# A nanobody against an Arthrobacter DUF1918 protein

The starting design was a 122-residue nanobody (VHH), modelled against a DUF1918 domain-containing protein from Arthrobacter. It sat with CDR1, CDR2 and part of its framework around a helical segment of the target, while CDR3 lay along the neighbouring strands.

Target sequence: MSLLTATAITRIHDLGMLRRGDEIEAHRNREVHYSGYVEDTAPGLGIVWIRDVSDGRRAILHADEYAIWQISAD

Starting nanobody: EVQLVESGGGLVQPGGSLTLSCAASGSTSSIRVMAWYRQAPGKKRELVAGIFTSGRTAYMDSVKGRFTISRDNAKNSVYLQMNSLRAEDTAVYYCAAFYLVSGSLRGLEEYWGQGTLVTVSS

A model of the two together, with the target as the first chain:
């Protein structure tokens, strides 16, 4: 696949902007720790549930521990 | 691991008050957030209020000014004071904890209480 396909990432501070099925990455210490698709959010709690692409399992991520980035193709 | 024991539900008239209690046990220092959710018949479970380890709180808009979440660290307990109750507050209320487990690759773990019914009816 061409590496020239632009992939935009957007820092998400308000988890209410996320929808089920959105692709996200969770970053900590400038490393990607999780990558997956949103299953649910609790924006007031800073929590997002994802389906982790690496193992297919559900992960529960807290925005105080990880920077949440939404991944999109341009 | 974390376990929760919840209580305090019951029947109350509109305008009345109830206090829900949720006692946590186990690895309580690992808890990052405790919250109350509710589910009315035929509706999705929804966040009502949450409290963070920092003491910061969050509320859904329809309960702001009427409900207060609080924590008693000595008892490892979280309370939901519900005032000015309305018929639309009728639901099963669930206590939830979101906590860290050492070595987990799944981020936080979650534990949910069995639920306590609150009925607001004249």
């Amino acid at each position: 696949m061409s590496l020239l396909t632009a992939t935009a990432i957007t820092r998400i501070h308000d988890l209410g902007m996320l929808r089920r099925g959105d692709e996200i990455e969770a970053h900590r210490n400038r490393e990607v720790h999780y990558s997956g698709y949103v299953e649910d959010t609790a924006p007031g709690l800073g929590i997002v549930w994802i389906r982790d692409v690496s193992d297919g399992r559900r992960a529960i991520l807290h925005a105080d521990e990880y920077a949440i980035w939404q991944i999109s193709a341009d | 691991e974390v376990q929760l024991v919840e209580s305090g539900g019951g029947l109350v008239q509109p305008g009345g008050s109830l206090t829900l209690s949720c006692a946590a046990s186990g690895s309580t220092s690992s808890i990052r957030v405790m919250a109350w959710y509710r589910q009315a018949p035929g509706k999705k479970r929804e966040l009502v209020a949450g409290i963070f380890t920092s003491g910061r709180t969050a509320y859904m808009d329809s309960v702001k000014g009427r409900f207060t979440i609080s924590r008693d660290n000595a008892k490892n307990s979280v309370y939901l004071q519900m005032n000015s109750l309305r018929a639309e507050d009728t639901a099963v209320y669930y206590c939830a904890a979101f906590y860290l487990v050492s070595g987990s690759l799944r981020g936080l773990e979650e534990y949910w209480g069995q639920g306590t019914l609150v009925t607001v009816s004249s």

Numbering runs sequentially along each chain and follows no antibody scheme. All structures and binding outcomes here came from computational prediction, and none was measured.

Binder V33, A35, L47 and F52 surrounded target L45, and binder A58 rested on target G44. In CDR3, F98 lay against target I47 and W49, and the backbones of binder R106 and L108 hydrogen-bonded to that of target I60. Salt bridges joined binder R56 to target D64 and binder E110 to target R58.

## 1. Positions 98, 104 and 105

The first mutant combined F to Y at position 98, S to T at position 104 and L to Y at position 105. F98 had covered target I47 and W49, S104 had no regular partner, and L105 only grazed target Y34.

The combination was predicted to impair binding, and it gave no reliable pose. A hydroxyl at position 98 may suit that hydrophobic patch poorly, but the three changes were not separated.

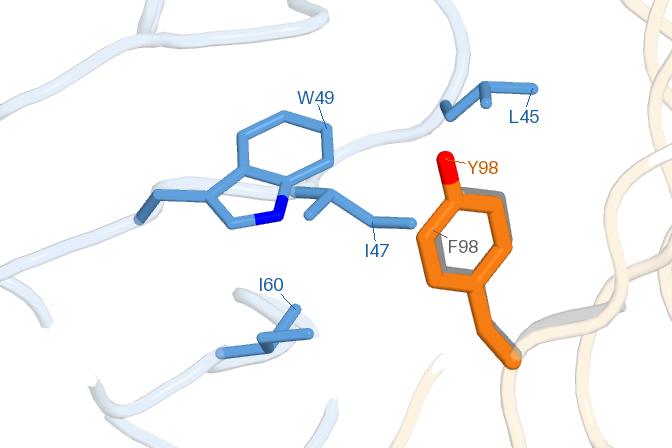
F to Y at position 98 beside target L45, I47, W49 and I60, with the old side chain gray, the new one orange and the target's residues blue. The close-ups each come from a single predicted structure, whose polar contacts are dashed; a bond that most other predictions lack is treated as absent in the text.

## 2. Position 52

In CDR2, F to N at position 52 replaced a ring that lay against target L45 and H62 with a small amide.

Predicted binding stayed about the same, so the starting design remained the baseline. N52 only brushed target G44 and L45. New packing appeared elsewhere, including binder F98 on target I60, while hydrogen bonds to target I60 and W49 dropped out. Gains and losses may have cancelled.

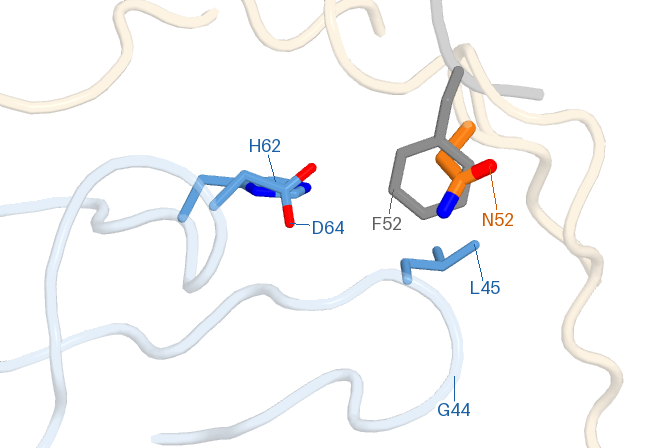
F to N at position 52, with target G44, L45, H62 and D64.

## 3. Position 52

F to Y at position 52 kept the ring that met target L45 and H62 and added a hydroxyl.

This was predicted to impair binding severely, and the nanobody could not be placed with confidence. Perhaps the tip of the ring had no room for a polar extension.

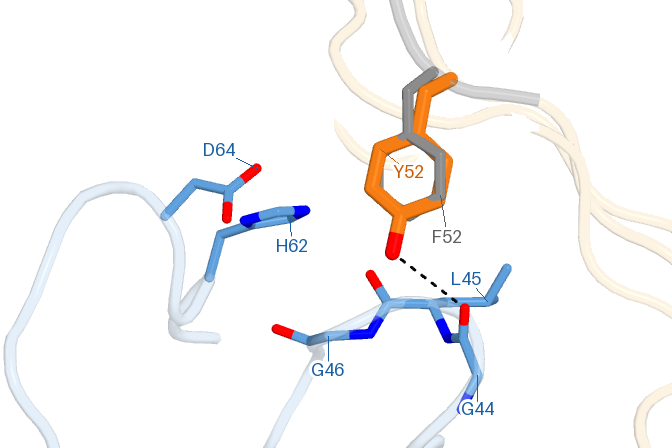
F to Y at position 52, near target G44, L45, H62 and D64.

## 4. Position 108

Next came L to I at position 108. The leucine had touched target I60 and H62 while pairing its backbone with that of I60.

The change was predicted to impair binding greatly, with no dependable pose. Isoleucine branches right beside the backbone, which could disturb such a close approach to the target strand.

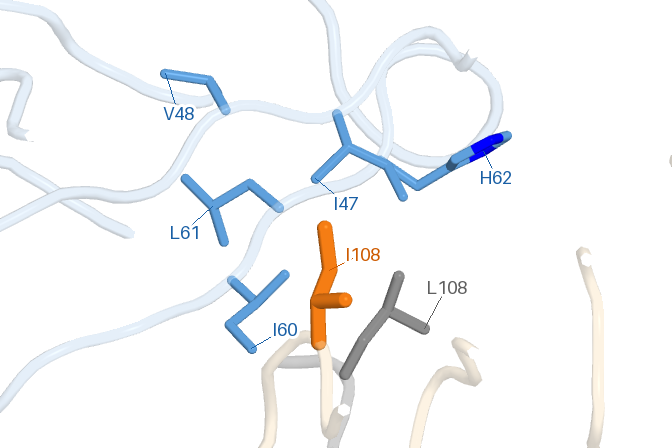
L to I at position 108, laid onto the earlier design's pose, with target I47, I60, L61 and H62.

## 5. Position 52

F to T at position 52 put a short, branched side chain where the ring had met target L45 and H62.

Threonine was predicted to improve binding greatly, and this mutant became the baseline. T52 held on to target L45 but let go of H62. Binder V33, A58 and F98 gained packing on target I47, L45 and I60 respectively, although binder A35 left L45 and binder E110 lost its hydrogen bond to target W49. Asparagine had brought similar rearrangements, so threonine's advantage may have lain in keeping contact with L45.

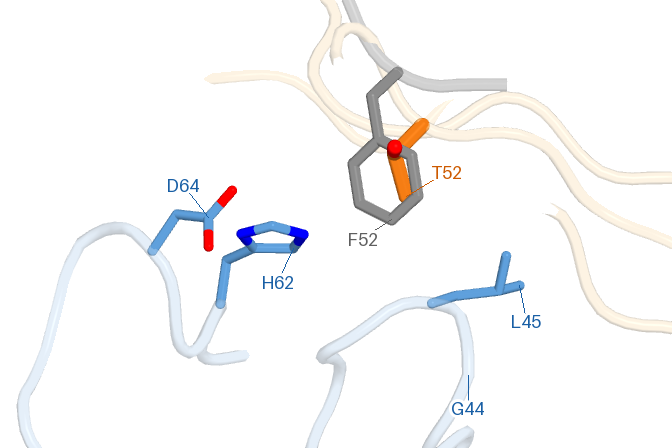
F to T at position 52, with target G44, L45, H62 and D64.

## 6. Position 33

With T52 carried forward, V to Y at position 33 enlarged a CDR1 residue that sat against target L45 and I47.

The larger residue was predicted to impair binding sharply. No trustworthy pose emerged, but a site fitted by valine plausibly lacked space for a phenol ring.

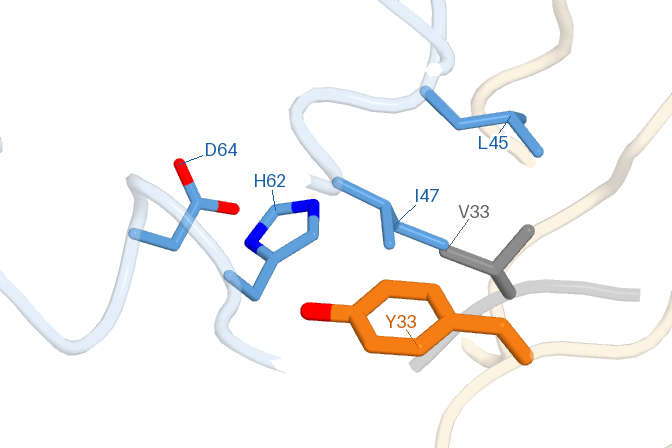
V to Y at position 33, beside target L45, I47, H62 and D64.

## 7. Position 98

F to V at position 98 removed a ring that now spanned target I47, W49 and I60.

Predicted binding was heavily impaired, and the placement became uncertain. Valine is hydrophobic too, but was probably too short to cover this patch.

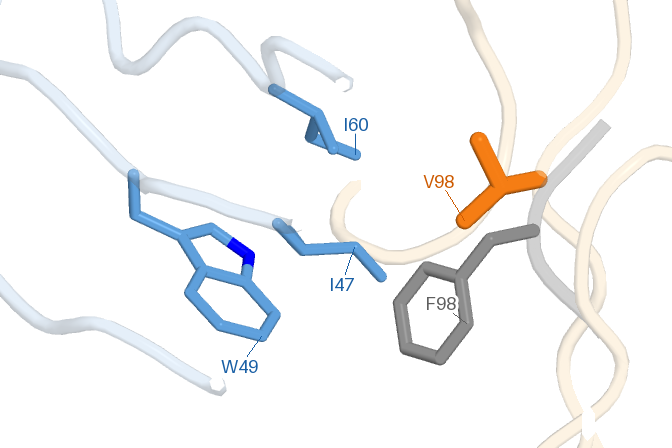
F to V at position 98, facing target I47, W49 and I60.

## 8. Positions 33, 105 and 106

This mutant carried V to A at position 33, L to M at position 105 and R to W at position 106. In the baseline, V33 touched target L45 and I47, L105 had no consistent contact, and R106 skimmed target Y34.

Together the changes were predicted to impair binding. M105 settled on target Y34 and W106 on target R28, E65 and Y66, but A33 scarcely reached target I47, and binder F98 lost target I60. The thinner central packing may have outweighed the gains at the edge, though no single change can be blamed.

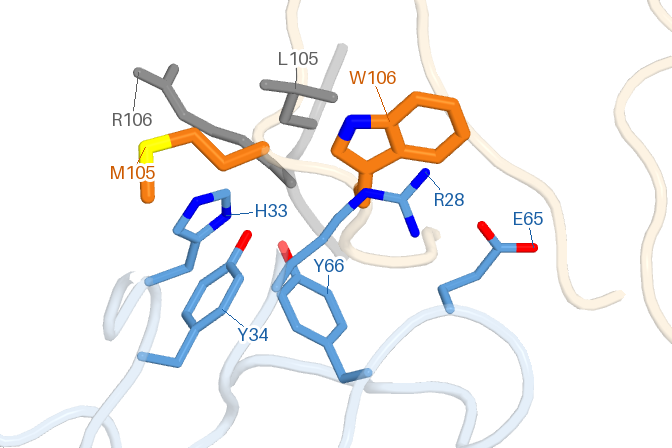
R to W at position 106 and L to M at position 105, with target R28, H33, Y34, E65 and Y66.

## 9. Position 52

T to W at position 52 exchanged the threonine on target L45 for the largest side chain.

Tryptophan was predicted to impair binding greatly. It lay against target G44, L45 and H62 and even hydrogen-bonded to H62, with further contacts appearing elsewhere. However, binder A58 lost target L45 and binder F98 lost target I60. Its bulk may have altered how the surrounding residues seated.

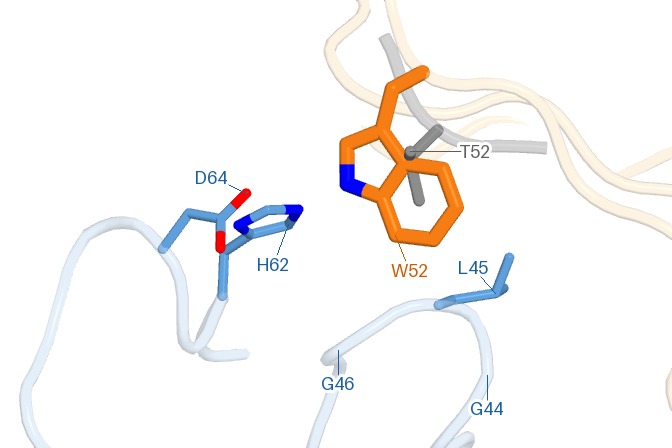
T to W at position 52, near target G44, L45, H62 and D64.

## 10. Position 107

G to D at position 107 added an acidic side chain where the glycine backbone had hydrogen-bonded to target Y34.

The prediction for binding hardly moved, and the baseline stood. D107 lay against Y34 and hydrogen-bonded to it, while binder R106 gained packing on target E65 and R28. Bringing the two arginines together may have offset any benefit.

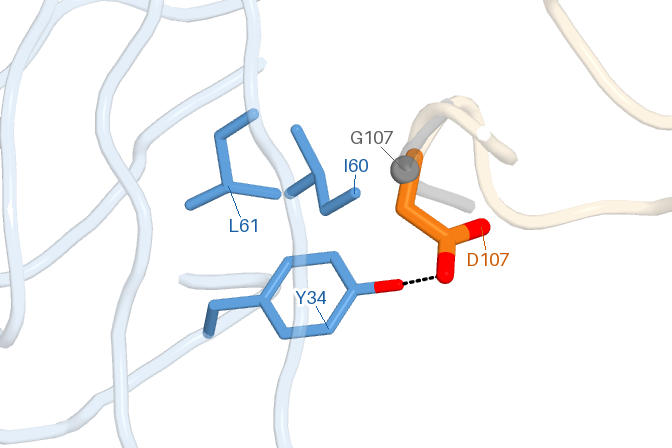
G to D at position 107, with target Y34, I60 and L61.

## 11. Positions 57, 58 and 108

Here T to L at position 57 came with A to D at position 58 and L to T at position 108. T57 had grazed target G44 and L45, A58 had rested on both, and L108 had held target I60 and H62.

The set was predicted to impair binding severely. L57 and D58 kept much the same contacts, but T108 disengaged and the pose shifted, with binder V33 leaving target L45 and new hydrogen bonds forming to target H62 and D64. Losing the leucine was a likely contributor, given mutant 4, although it was not isolated here.

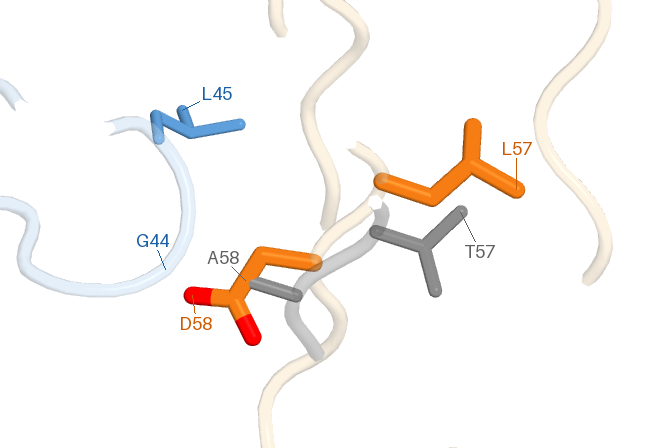
A to D at position 58 and T to L at position 57, beside target G44 and L45.

## 12. Position 108

L to I at position 108 returned, now alongside T52. The baseline leucine still touched target I60 and H62 and made its backbone hydrogen bond to I60.

Once more, isoleucine was predicted to impair binding greatly. I108 made no lasting contact, and a new hydrogen bond from binder R56 to the backbone of target G44 did not compensate. Isoleucine and threonine both branch at the beta carbon, which suggested that this site needed leucine's shape.

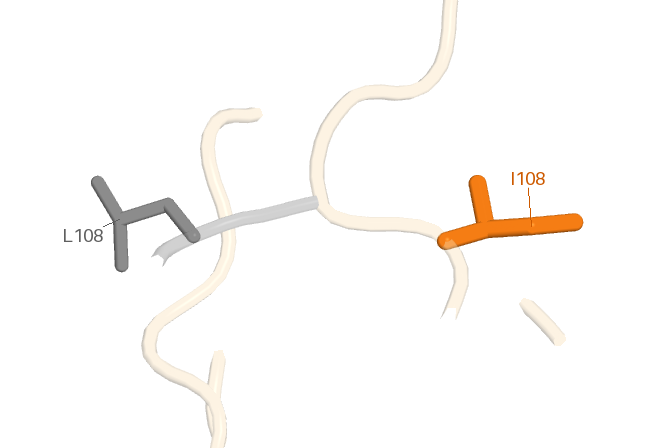
L to I at position 108, with the old binder laid onto the new pose and no target residue near enough to draw.

## 13. Position 107

G to Y at position 107 placed an aromatic ring on the residue whose backbone had bonded to target Y34.

This was predicted to improve binding, and Y107 joined T52 in the baseline. The tyrosine itself only brushed target Y34, I60 and L61, but binder L105 now lay against Y34 and binder R106 against target R28, despite their shared charge. The benefit may have been indirect, through the shape of the loop.

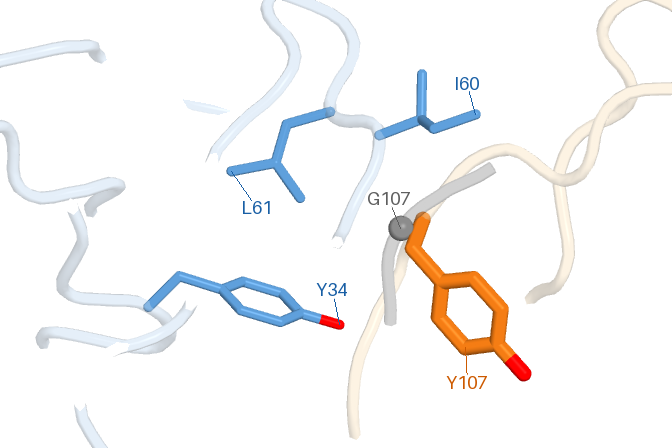
G to Y at position 107, with target Y34, I60 and L61.

## 14. Position 106

The next change was R to Y at position 106. By now the arginine lay against target R28 and Y66, with a salt bridge to target E65 and a backbone hydrogen bond to Y66.

Replacing it was predicted to impair binding strongly. Y106 touched the same residues without those polar bonds, while binder L105 lost target Y34 and binder L108 lost target I47. Pairing with E65 was probably worth more than relieving the repulsion from R28.

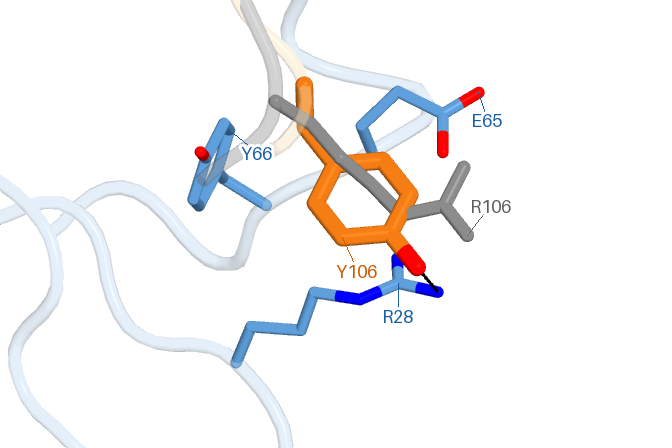
R to Y at position 106, among target R28, E65 and Y66.

## 15. Positions 52, 58 and 99

This mutant combined T to F at position 52, A to Y at position 58 and Y to T at position 99. T52 had touched target L45, A58 had touched target G44 and L45, and Y99 had no stable contact.

The trio was predicted to improve binding, and all three changes entered the baseline. F52 sat on L45, Y58 on G44, and T99 stayed clear. Binder E110 regained its hydrogen bond to target W49, while binder V33 lost target I47 and binder R56 its salt bridge to target D64. These contacts did not clearly explain the gain. Since threonine had earlier outperformed phenylalanine, the preference at position 52 may depend on its neighbours.

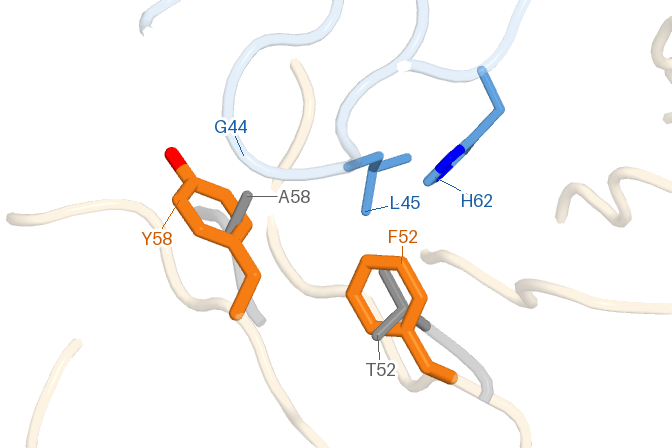
T to F at position 52 and A to Y at position 58, with target G44, L45 and H62.

## 16. Positions 100, 106 and 107

L to Y at position 100 was joined by R to Y at position 106 and Y to G at position 107. L100 had rested on target E65, R106 had engaged target R28, E65 and Y66, and Y107 had lightly touched target Y34, I60 and L61.

Predicted binding was greatly impaired. Y100 stayed on E65 and G107 remained marginal, but Y106 had none of arginine's contacts. Both it and binder L105 made backbone hydrogen bonds to target Y34, and L105 stopped packing there. Any of the changes could have contributed.

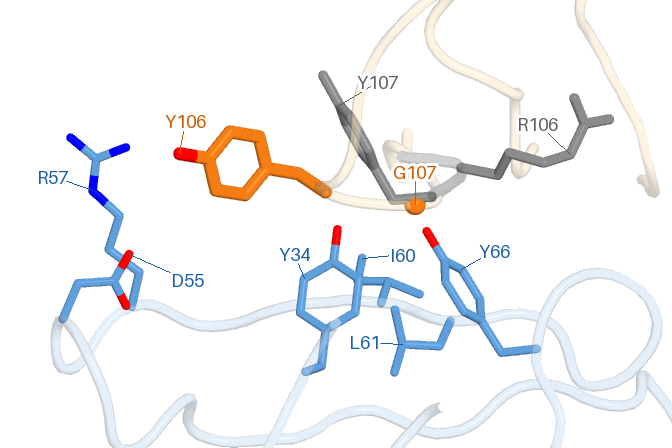
R to Y at position 106 and Y to G at position 107, with the old binder laid onto the new pose near target Y34, I60, L61 and Y66.

## 17. Position 100

L to Y at position 100 was then made alone, replacing the leucine on target E65.

Even by itself, it was predicted to impair binding severely. Y100 still met E65, but binder L105 came away from target H33 and Y34. The larger ring may have displaced that part of CDR3.

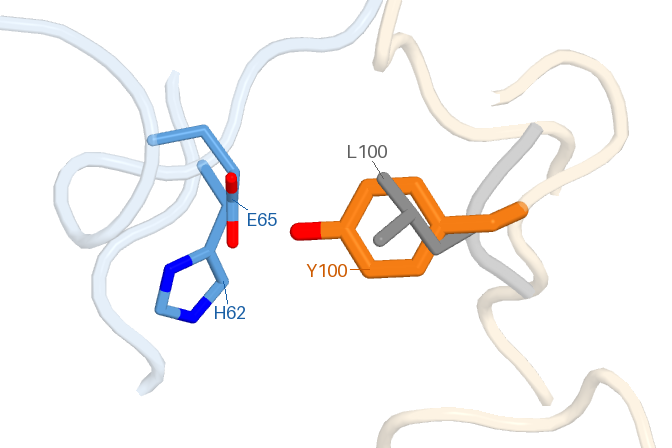
L to Y at position 100, beside target H62 and E65.

## 18. Positions 58, 98 and 100

Y to N at position 58, F to L at position 98 and L to Y at position 100 came together. Y58 had covered target G44, F98 target I47 and W49, and L100 target E65.

These changes were predicted to impair binding greatly and left no credible pose. Y100 had already been costly alone, so the effects of the other two could not be read.

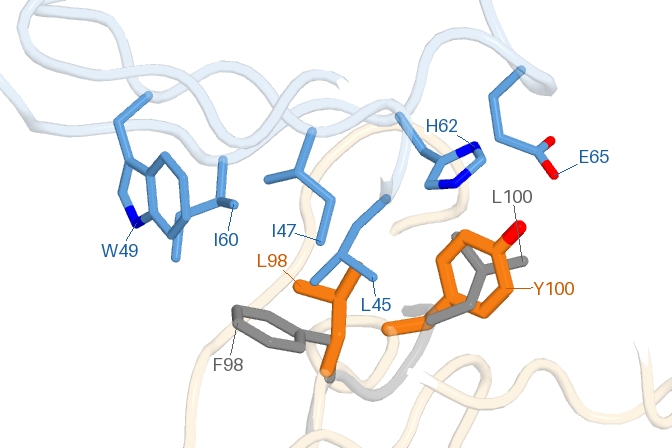
L to Y at position 100 and F to L at position 98, laid onto the earlier design's pose, with target I47, W49, I60 and E65.

## What the predictions favor

The best design was mutant 15, predicted to bind far better than the start. It differed by A to Y at position 58, Y to T at position 99 and G to Y at position 107, with position 52 back at phenylalanine.

Final nanobody: EVQLVESGGGLVQPGGSLTLSCAASGSTSSIRVMAWYRQAPGKKRELVAGIFTSGRTYYMDSVKGRFTISRDNAKNSVYLQMNSLRAEDTAVYYCAAFTLVSGSLRYLEEYWGQGTLVTVSS

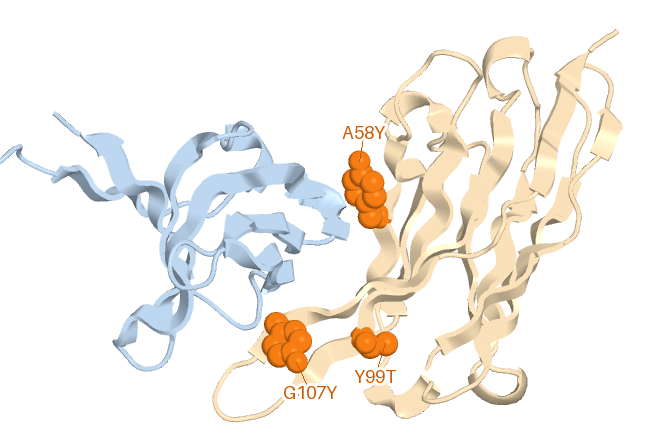
The whole final complex, with the target pale blue, the binder pale orange and side chains that differ from the start as orange spheres.

Its interface was modelled with confidence. Binder V33, L47 and F52 enclosed target L45, binder Y58 covered target G44, and binder F98 lay on target I47 and W49. Binder L108 touched target I47, I60 and H62 while pairing with the I60 backbone, and binder E110 bonded to target W49 and R58.

For this target, the predictions favor a closely fitted hydrophobic centre, with valine at binder position 33, phenylalanine at 98 and leucine at 108. Position 52 can take threonine or phenylalanine, depending on context. At the edge they favor arginine at 106 facing target E65, leucine at 100, and tyrosine at 107, which may help seat binder L105 on target Y34. Y58 and T99 are supported only as part of a combination, and binder L47 and E110 were never varied. The choices to avoid are tyrosine at 33, 100 or 106, tyrosine or tryptophan at 52, a side chain as short as valine at 98, and beta branching at 108.